Nanobody designs against a Rhizobacter DUF3617 domain-containing protein

The target was a DUF3617 domain-containing protein from an unclassified Rhizobacter.

Target sequence: MTSSRLIAATLTLTVVTGVAHAQTQAPGLWEHTFRMKSPGGEMEKAQAQMQAQLDAMPPEQRKQMDAMMKSRGVTMGAQGTTAKFCLTKEQAAKPPEARMTGDCKPADIKRSGNTMSYKFACTTPQQVNGEGQLTYVSDKAYTGTANVTTQAQGQARQMTMEMTGKWLGADCGDVKPLGAPPSK

Starting nanobody, numbered sequentially along the chain: QVQLQESGGGLVQAGGSLRLSCAASGRTSGRISSGWFRQAPGTEREFVAAIIVVFGFAYYADSVKGRFTISIDKAKNTVYLQMNSLKPEDTAVYYCAAQYPISEFLPMLYWGQGTQVTVSS

Co-folded model of the target and the binder:
Amino acid sequence: MTSSRLIAATLTLTVVTGVAHAQTQAPGLWEHTFRMKSPGGEMEKAQAQMQAQLDAMPPEQRKQMDAMMKSRGVTMGAQGTTAKFCLTKEQAAKPPEARMTGDCKPADIKRSGNTMSYKFACTTPQQVNGEGQLTYVSDKAYTGTANVTTQAQGQARQMTMEMTGKWLGADCGDVKPLGAPPSK
Amino acid sequence: QVQLQESGGGLVQAGGSLRLSCAASGRTSGRISSGWFRQAPGTEREFVAAIIVVFGFAYYADSVKGRFTISIDKAKNTVYLQMNSLKPEDTAVYYCAAQYPISEFLPMLYWGQGTQVTVSS
């Protein structure tokens, strides 16, 4: 019973595995890290001043600040700003772009393997446009970059955003779902 | 959406003081940081000062440290820049900026329209 039906079952399995993991994310607690860069270097200078002035704190005060930042789910340093968010099972079942609401949704989505390319154009009150790329390294990690142009006062300002995402576990604790309204 | 409105700019003599305000309206909760940048004609925009909102941690460019103080009134959703011992070199358009929790796709960095500060010698 070495028929072609065993080969057909094998082909079905290989197709499912290749497609299912290309751009999926595990539900649960995530950590998003981002870093802004600018052609004039002003964003990098702001980050460097932050790091230098944090490093100049008395050690006891620095330890207390680090603990407070960590307990609030935020970390800041030379690698950028890190914030936590919760991805629900419902949200994880949707394409990443479908989870966004409001005036500034990504568009022109193109997928190739584990990589998603997108454009965005935001209007009023501030014109922001650009393009980005996310690579879903696994269902528990992503990396990305975006080129951002802001139109303000008749001037175009360019920035580059670098991003990473890392899954921390299934339990979100007190961390709110992505895109949730502000709580009081 | 978030809107930022600067005020408090103007003309002042060297050695004088001004206080800039940056009022945030719209969706204002969740702000990570606020700051000030400035740009004089023919120069690149430069960092001035910023504050990490949840911790009240302020940091400054070397050129303004000791003279400028950034603060926040959370109840009014307003960030201030107190500028003391002003110099002609401080003449610029001052822009406030605010950073909110970022989506994995989009930057959530907002800018005001700017306010002119002119320091006469």
């Amino acid at each position: 019973m070495t028929s072609s039906r065993l080969i057909a079952a094998t082909l079905t399995l290989t197709v499912v595995t290749g497609v299912a993991h290309a751009q999926t994310q595990a539900p649960g607690l995530w950590e998003h890290t981002f870093r802004m860069k600018s052609p004039g270097g002003e964003m990098e200078k702001a980050q460097a001043q932050m790091q230098a002035q944090l490093d100049a704190m008395p050690p006891e005060q620095r330890k207390q600040m680090d603990a407070m930042m960590k307990s609030r789910g935020v970390t800041m340093g030379a690698q950028g700003t890190t914030a936590k968010f919760c991805l629900t099972k419902e949200q994880a079942a949707k394409p990443p772009e479908a989870r966004m609401t409001g005036d500034c949704k990504p568009a022109d989505i193109k997928r190739s393997g584990n990589t998603m390319s997108y454009k965005f154009a935001c209007t009023t009150p501030q014109q922001v446009n650009g393009e980005g790329q996310l690579t879903y390294v696994s269902d528990k990690a992503y990396t990305g970059t975006a080129n951002v142009t802001t139109q303000a006062q008749g001037q175009a300002r360019q920035m580059t955003m670098e991003m990473t995402g890392k899954w921390l576990g299934a339990d979100c604790g007190d961390v709110k779902p992505l895109g949730a309204p502000p709580s009081k | 959406q978030v809107q930022l409105q600067e005020s408090g700019g103007g003309l002042v003599q060297a050695g004088g003081s001004l206080r800039l305000s940056c009022a945030a309206s719209g969706r204002t909760s969740g702000r990570i940081s606020s700051g000030w940048f400035r740009q004089a004609p023919g120069t690149e925009r430069e960092f001035v000062a910023a504050i990490i909102v949840v911790f009240g941690f302020a940091y400054y460019a070397d050129s303004v440290k000791g003279r400028f103080t950034i603060s926040i009134d959370k109840a009014k959703n307003t960030v201030y820049l107190q500028m003391n011992s002003l110099k002609p070199e401080d003449t610029a358009v001052y822009y406030c900026a605010a950073q909110y929790p970022i989506s994995e796709f989009l930057p959530m960095l907002y800018w005001g329209q700017g306010t002119q500060v002119t320091v006469s010698s």

All structures and outcomes here were computed, so stronger and weaker describe predictions, not measured affinities.

The first design carried Q99F/S103T in CDR3, and the modelled interaction got stronger. The binder's Q99 had rested against target F34, and the phenylalanine reached both F34 and M36, plausibly a better match for these nonpolar side chains. Position 103 stayed marginal, grazing target H32 and M100 as serine and L178 as threonine. Neither mutation was tested alone, and both went into the working design.

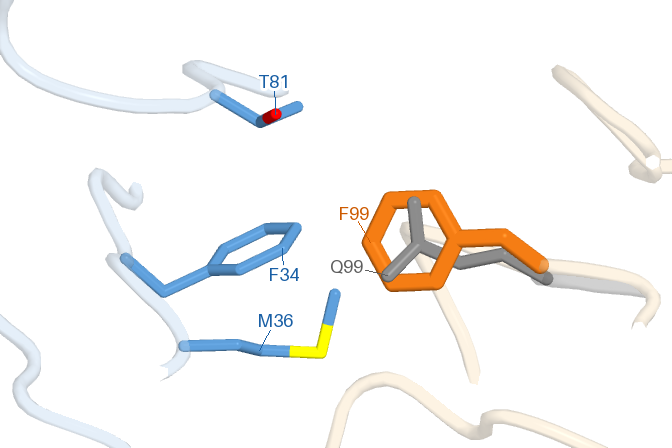
Q99F beside target F34, M36 and T81, with the old side chain in gray, the new one in orange and target residues in blue. The close-ups each come from a single predicted structure, whose polar contacts are dashed; the text counts only contacts that most of the models share.

Adding F55S/P101I/P107A strengthened the modelled interaction again. In CDR2, S55 kept the phenylalanine's contacts with target M65 and M69 but gave up M68. In CDR3, I101 met target F34 where proline had made no steady contact, and A107 added F34 to its contact with M161, while the binder's F99 let go of F34. Binder E104 also settled against target H32 and R99 and made a backbone hydrogen bond to Y142. Removing two prolines may have let the loop fit better, although the credit could not be divided. This became the working design.

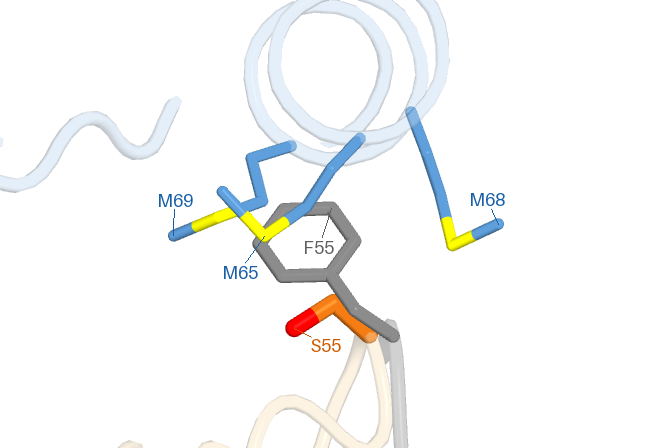
F55S with target M65, M68 and M69.

G30R/S33N/L109M left the modelled interaction about the same. Two CDR1 positions without steady contacts found some: R30 lay against target F85 and L178, and N33 brushed M76. In CDR3, M109 touched target M36, M43 and M159 just as leucine had, consistent with one flexible hydrophobe standing in for another. The working design was retained.

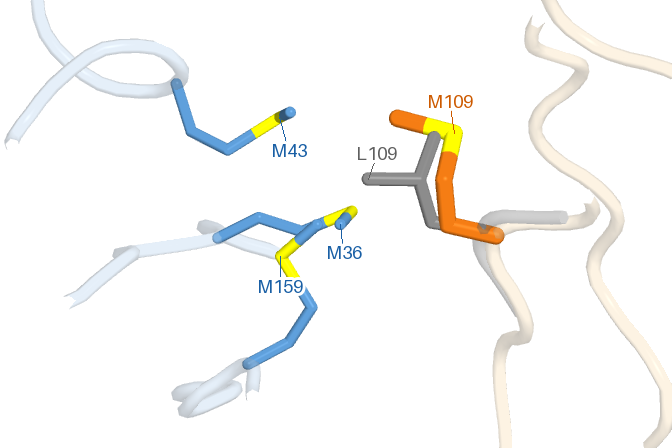
L109M among target M36, M43 and M159.

With F99I/F105Y in CDR3, the modelled interaction got weaker. I99 kept target M36 and traded T81 for F34. The binder's F105 had occupied a pocket formed by target P96, R99, M100, L134 and Y142; tyrosine exchanged R99 and Y142 for E97, M116 and Y118, and binder E104 lost its packing against H32 and R99. A hydroxyl may have been unwelcome in this largely nonpolar site, but the smaller residue at 99 could also have been responsible. Both mutations were dropped.

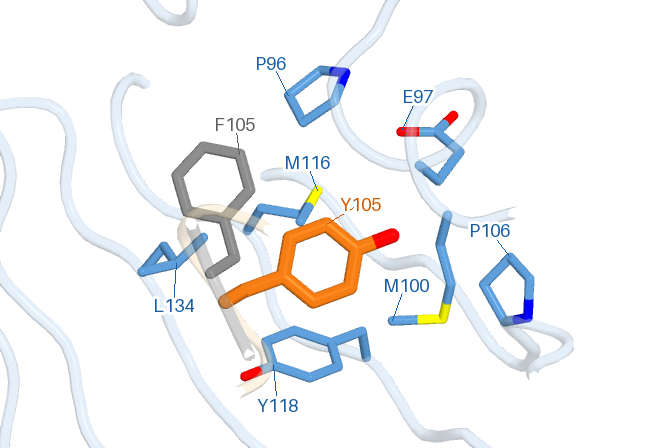
F105Y with target P96, E97, M100, P106, M116, Y118 and L134.

T28Y/F57L made no clear difference to the modelled interaction and was not kept. Y28 in CDR1 only skimmed target P182, where threonine had had no steady partner. In CDR2, F57 had spanned target Q53, L54, M57 and M65, whereas leucine held only M65. A smaller hydrophobe therefore seemed tolerable on this helical surface.

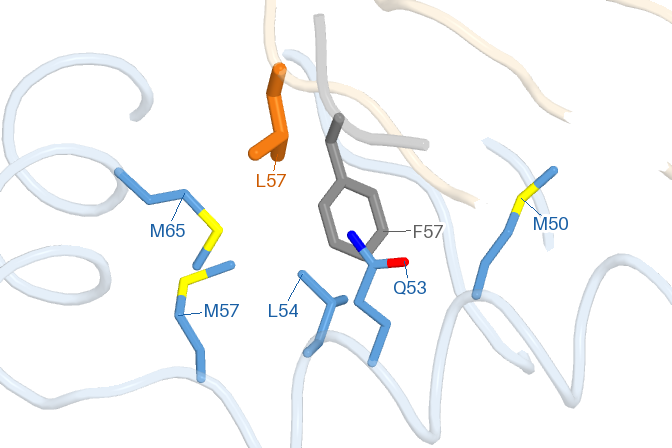
F57L beside target M50, Q53, L54, M57 and M65.

The modelled interaction became much weaker with V54D/Y59K/F105Y, and the nanobody took a different pose. In CDR2, V54 had lain against target M69 and R72; aspartate touched M68 and formed a salt bridge with R72. K59 reached target A52 and Q53 in place of the tyrosine's broad contact with Q49, M50 and Q53. Y105 left the pocket for target H32. The new salt bridge apparently could not make up for the lost packing, and the design was discarded.

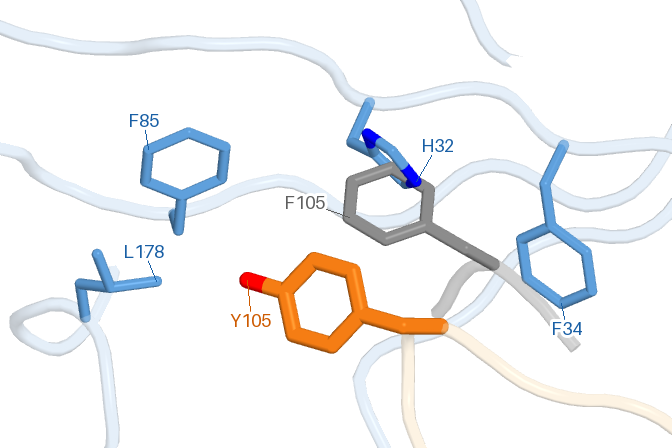
F105Y with target H32, F34, F85 and L178, the old binder laid onto the new pose.

S55Y/F57S/E104R also weakened the modelled interaction sharply and was rejected. The pose shifted, with Y55 hydrogen bonding to the backbone of target Q64 and M65, and S57 replacing the phenylalanine's packing with a hydrogen bond to Q61. The binder's E104 had formed a salt bridge with target R99, but arginine went to A83 and the K84 backbone. Charge repulsion and the loss of a hydrophobe at 57 were both plausible causes.

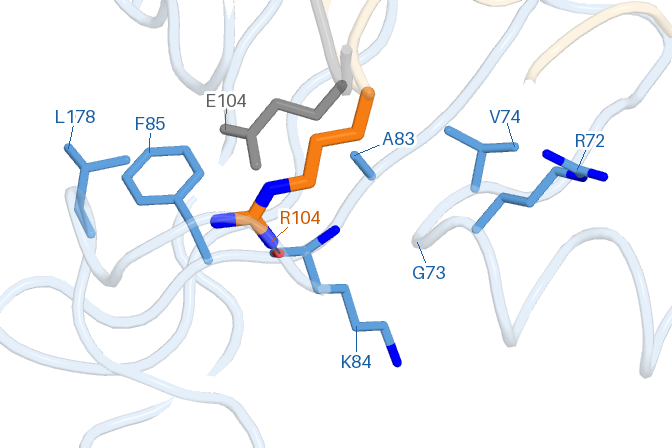
E104R with target R72, G73, V74, A83, K84, F85 and L178, the old binder laid onto the new pose.

For Y59L/T103L, the modelled interaction was far weaker. L59 held target M50 and Q53 but lost Q49, while L103 pressed against target R99 and M100, which threonine had only grazed. Binder F57 lost target Q53, and binder E104 lost H32. These modest changes did not readily explain so large a drop, and the working design stood.

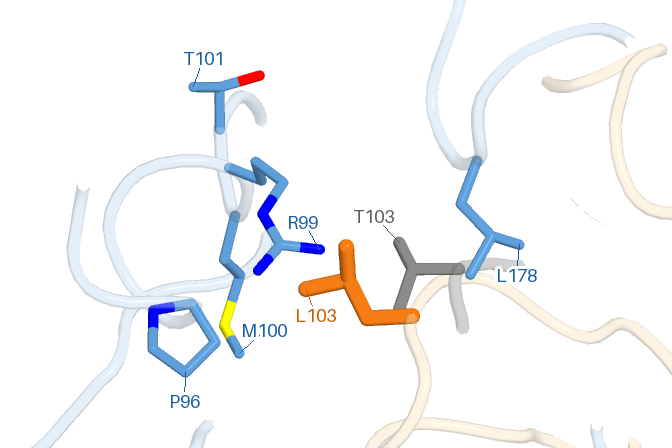
T103L near target P96, R99, M100, T101 and L178.

Y59G/E104S/L106R gave a weaker modelled interaction in a different pose. Glycine removed the ring at 59 and hardly reached target Q53. S104 bonded to the backbone of target R72, leaving the R99 salt bridge behind. The binder's L106 had sat against target C104 and F120; arginine kept C104 but swapped F120 for C122 and a hydrogen bond to the T124 backbone. Losing these anchors together probably unseated the nanobody, and none of the mutations was kept.

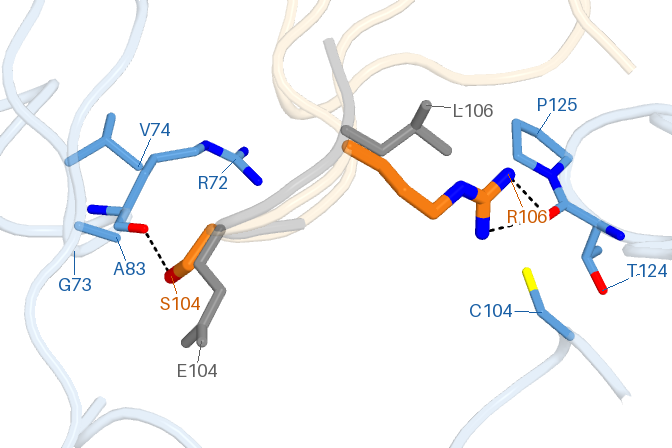
E104S and L106R with target R72, G73, V74, A83, C104, T124 and P125, the old binder laid onto the new pose.

After I32W/E104V/F105M, the modelled interaction was essentially unchanged. In CDR1, W32 covered target F34, V74, T81 and A83, where isoleucine had touched M76. V104 gave up the salt bridge but lay against target H32, F85 and Y142. M105 stayed in the pocket, keeping target P96, M100 and L134 and reaching E97, M116 and Y118. The salt bridge and the ring at 105 thus appeared replaceable by nonpolar packing, though W32 may have offset a cost. The working design remained in place.

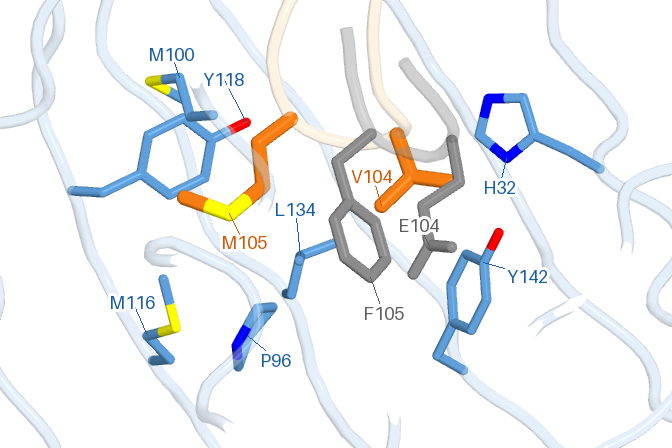
F105M and E104V with target H32, P96, M100, M116, Y118, L134 and Y142.

S29D/M108L likewise had little effect on the modelled interaction. D29 in CDR1 just reached target G179, where serine had made no steady contact. In CDR3, the methionine's packing on target V128 gave way to light leucine contacts with C104, F120, C122, V128 and V148. Either hydrophobe seemed to suit this patch, and the pair was not adopted.

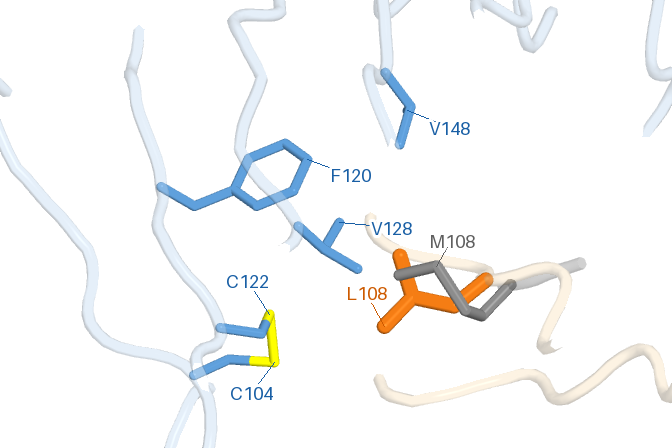
M108L near target C104, F120, C122, V128 and V148.

F105D/L106W made the modelled interaction much weaker, and no reliable pose emerged, so there were no new contacts to interpret. Aspartate put a charge where the binder's F105 had filled its pocket, and tryptophan added bulk where leucine had fitted against target C104 and F120. Either could have disrupted CDR3, and both were discarded.

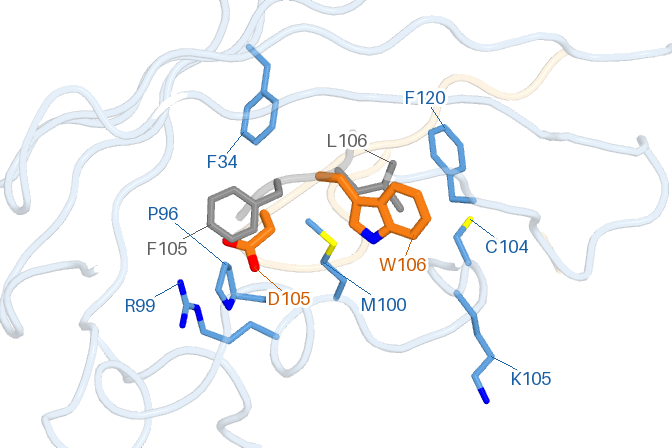
F105D and L106W laid onto the earlier design's pose, with target F34, P96, R99, M100, C104, K105 and F120.

A large loss in the modelled interaction followed E104R/L106F/Y110S, all in CDR3. In a different pose, R104 again left target R99, this time for G73, A83 and the K84 backbone. F106 moved from the leucine's site to target M36, V128, V148 and M159, and S110 lost the tyrosine's faint contacts with T124 and Q126. Reversed charge at 104 or extra bulk at 106 may have displaced the loop. The design was set aside.

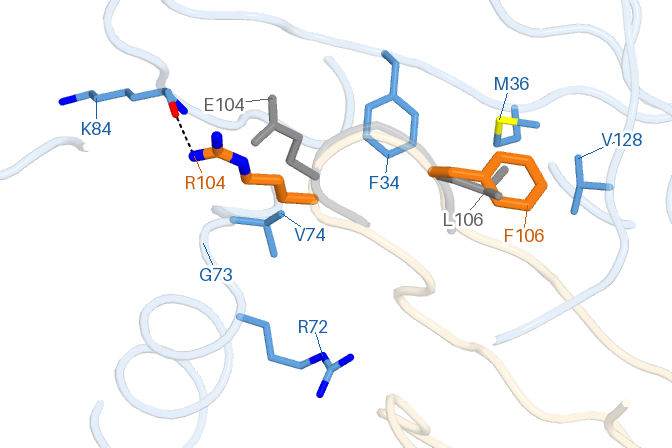
E104R and L106F with target F34, M36, R72, G73, V74, K84 and V128, the old binder laid onto the new pose.

With F57N/I101L/Y110K, the modelled interaction got far weaker and the pose shifted. N57 made no steady contact with the helical surface that phenylalanine had covered. L101 only skimmed target F34 and R72, loosening the isoleucine's hold on F34, while K110 rested on target Q126. Together with the earlier serine and leucine, this suggested that position 57 needed a nonpolar side chain, though it was never changed alone. The working design was kept.

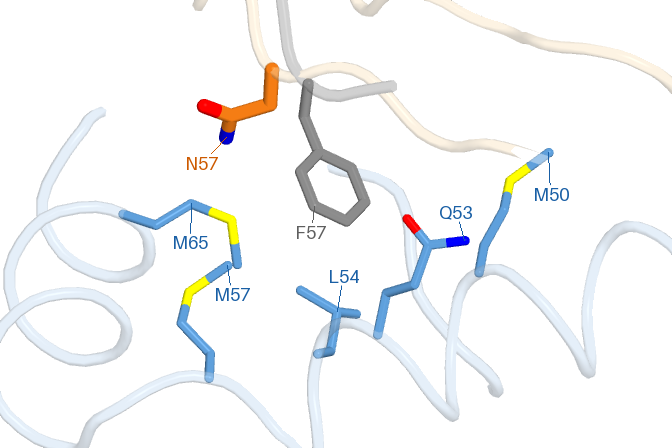
F57N beside target M50, Q53, L54, M57 and M65.

A58G/I101A/F105Q weakened the modelled interaction and was not carried forward. Position 58 in CDR2 grazed target Q53 both before and after. A101 scarcely reached target F34, although binder F99 regained it, and Q105 retained only target L134 from the pocket. Less nonpolar packing at these two CDR3 sites was the likely cost.

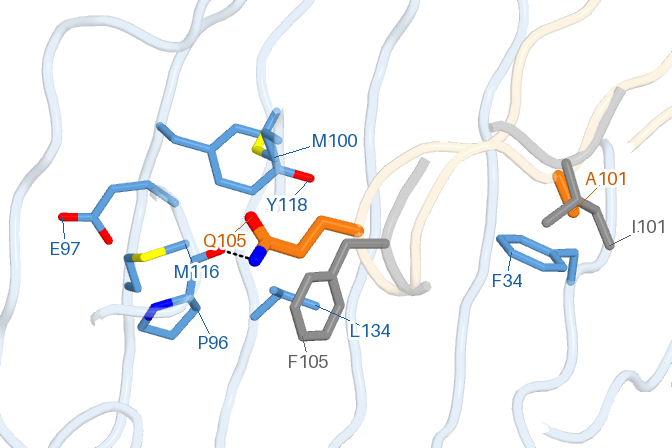
F105Q and I101A with target F34, P96, E97, M100, M116, Y118 and L134.

The modelled interaction also got weaker with I52M/L109R. In CDR2, M52 touched target M76 as isoleucine had. R109 kept target M43 but lost M36 and M159. Since methionine had preserved all of these contacts, a charge probably suited this methionine cluster poorly, though a contribution from I52M could not be excluded. Neither mutation was retained.

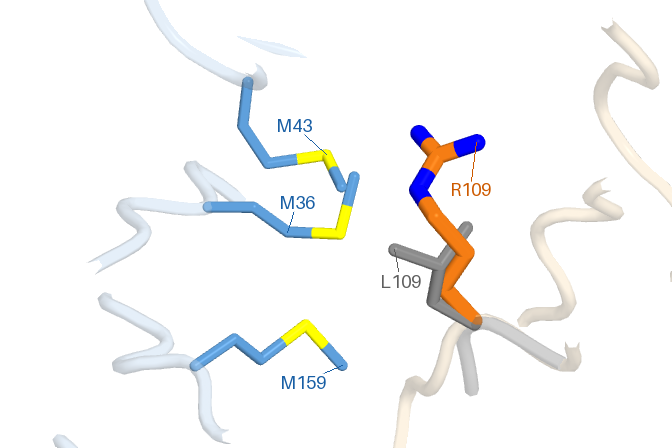
L109R among target M36, M43 and M159.

The best design overall was the second, which carried F55S/Q99F/P101I/S103T/P107A relative to the start. Its modelled interaction was stronger than the starting nanobody's, and its interface was predicted with confidence.

Final sequence: QVQLQESGGGLVQAGGSLRLSCAASGRTSGRISSGWFRQAPGTEREFVAAIIVVSGFAYYADSVKGRFTISIDKAKNTVYLQMNSLKPEDTAVYYCAAFYIITEFLAMLYWGQGTQVTVSS

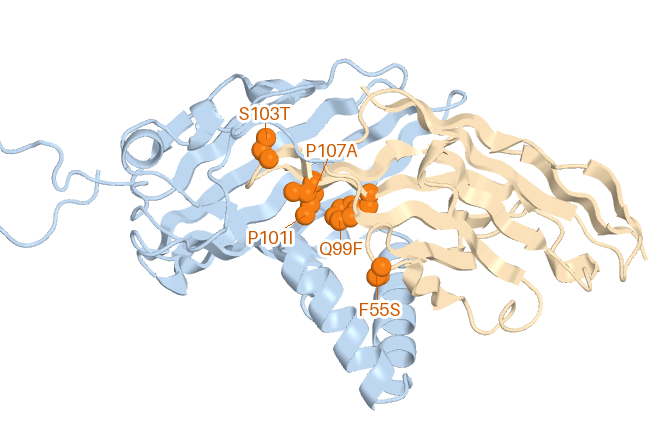
The whole final complex, with the target in pale blue, the binder in pale orange and side chains that differ from the start as orange spheres.

The predictions favored a largely nonpolar CDR3 laid across the target's strands, although every inference came from mutations made in groups. Binder F99, I101 and a small A107 covered target F34, M36, T81 and M161. Position 105 suited phenylalanine or methionine in the pocket around target P96, M100 and L134, and 106 suited leucine against C104 and F120. Leucine or methionine served at both 108 and 109, the latter amid target M36, M43 and M159. At 104, glutamate paired with target R99, while valine was tolerated in one combination.

On the target's helices, the predictions favored keeping binder Y59 against Q49, M50 and Q53 and a hydrophobe at 57 near M65, with serine sufficient at 55. Framework F37 and F47 added packing there, whereas extra CDR1 contacts brought no net gain. The changes to avoid, judging by the weaker modelled interactions, were polar or charged residues at binder 57 and 105, arginine at 104, 106 or 109, larger rings at 106, and replacement of Y59.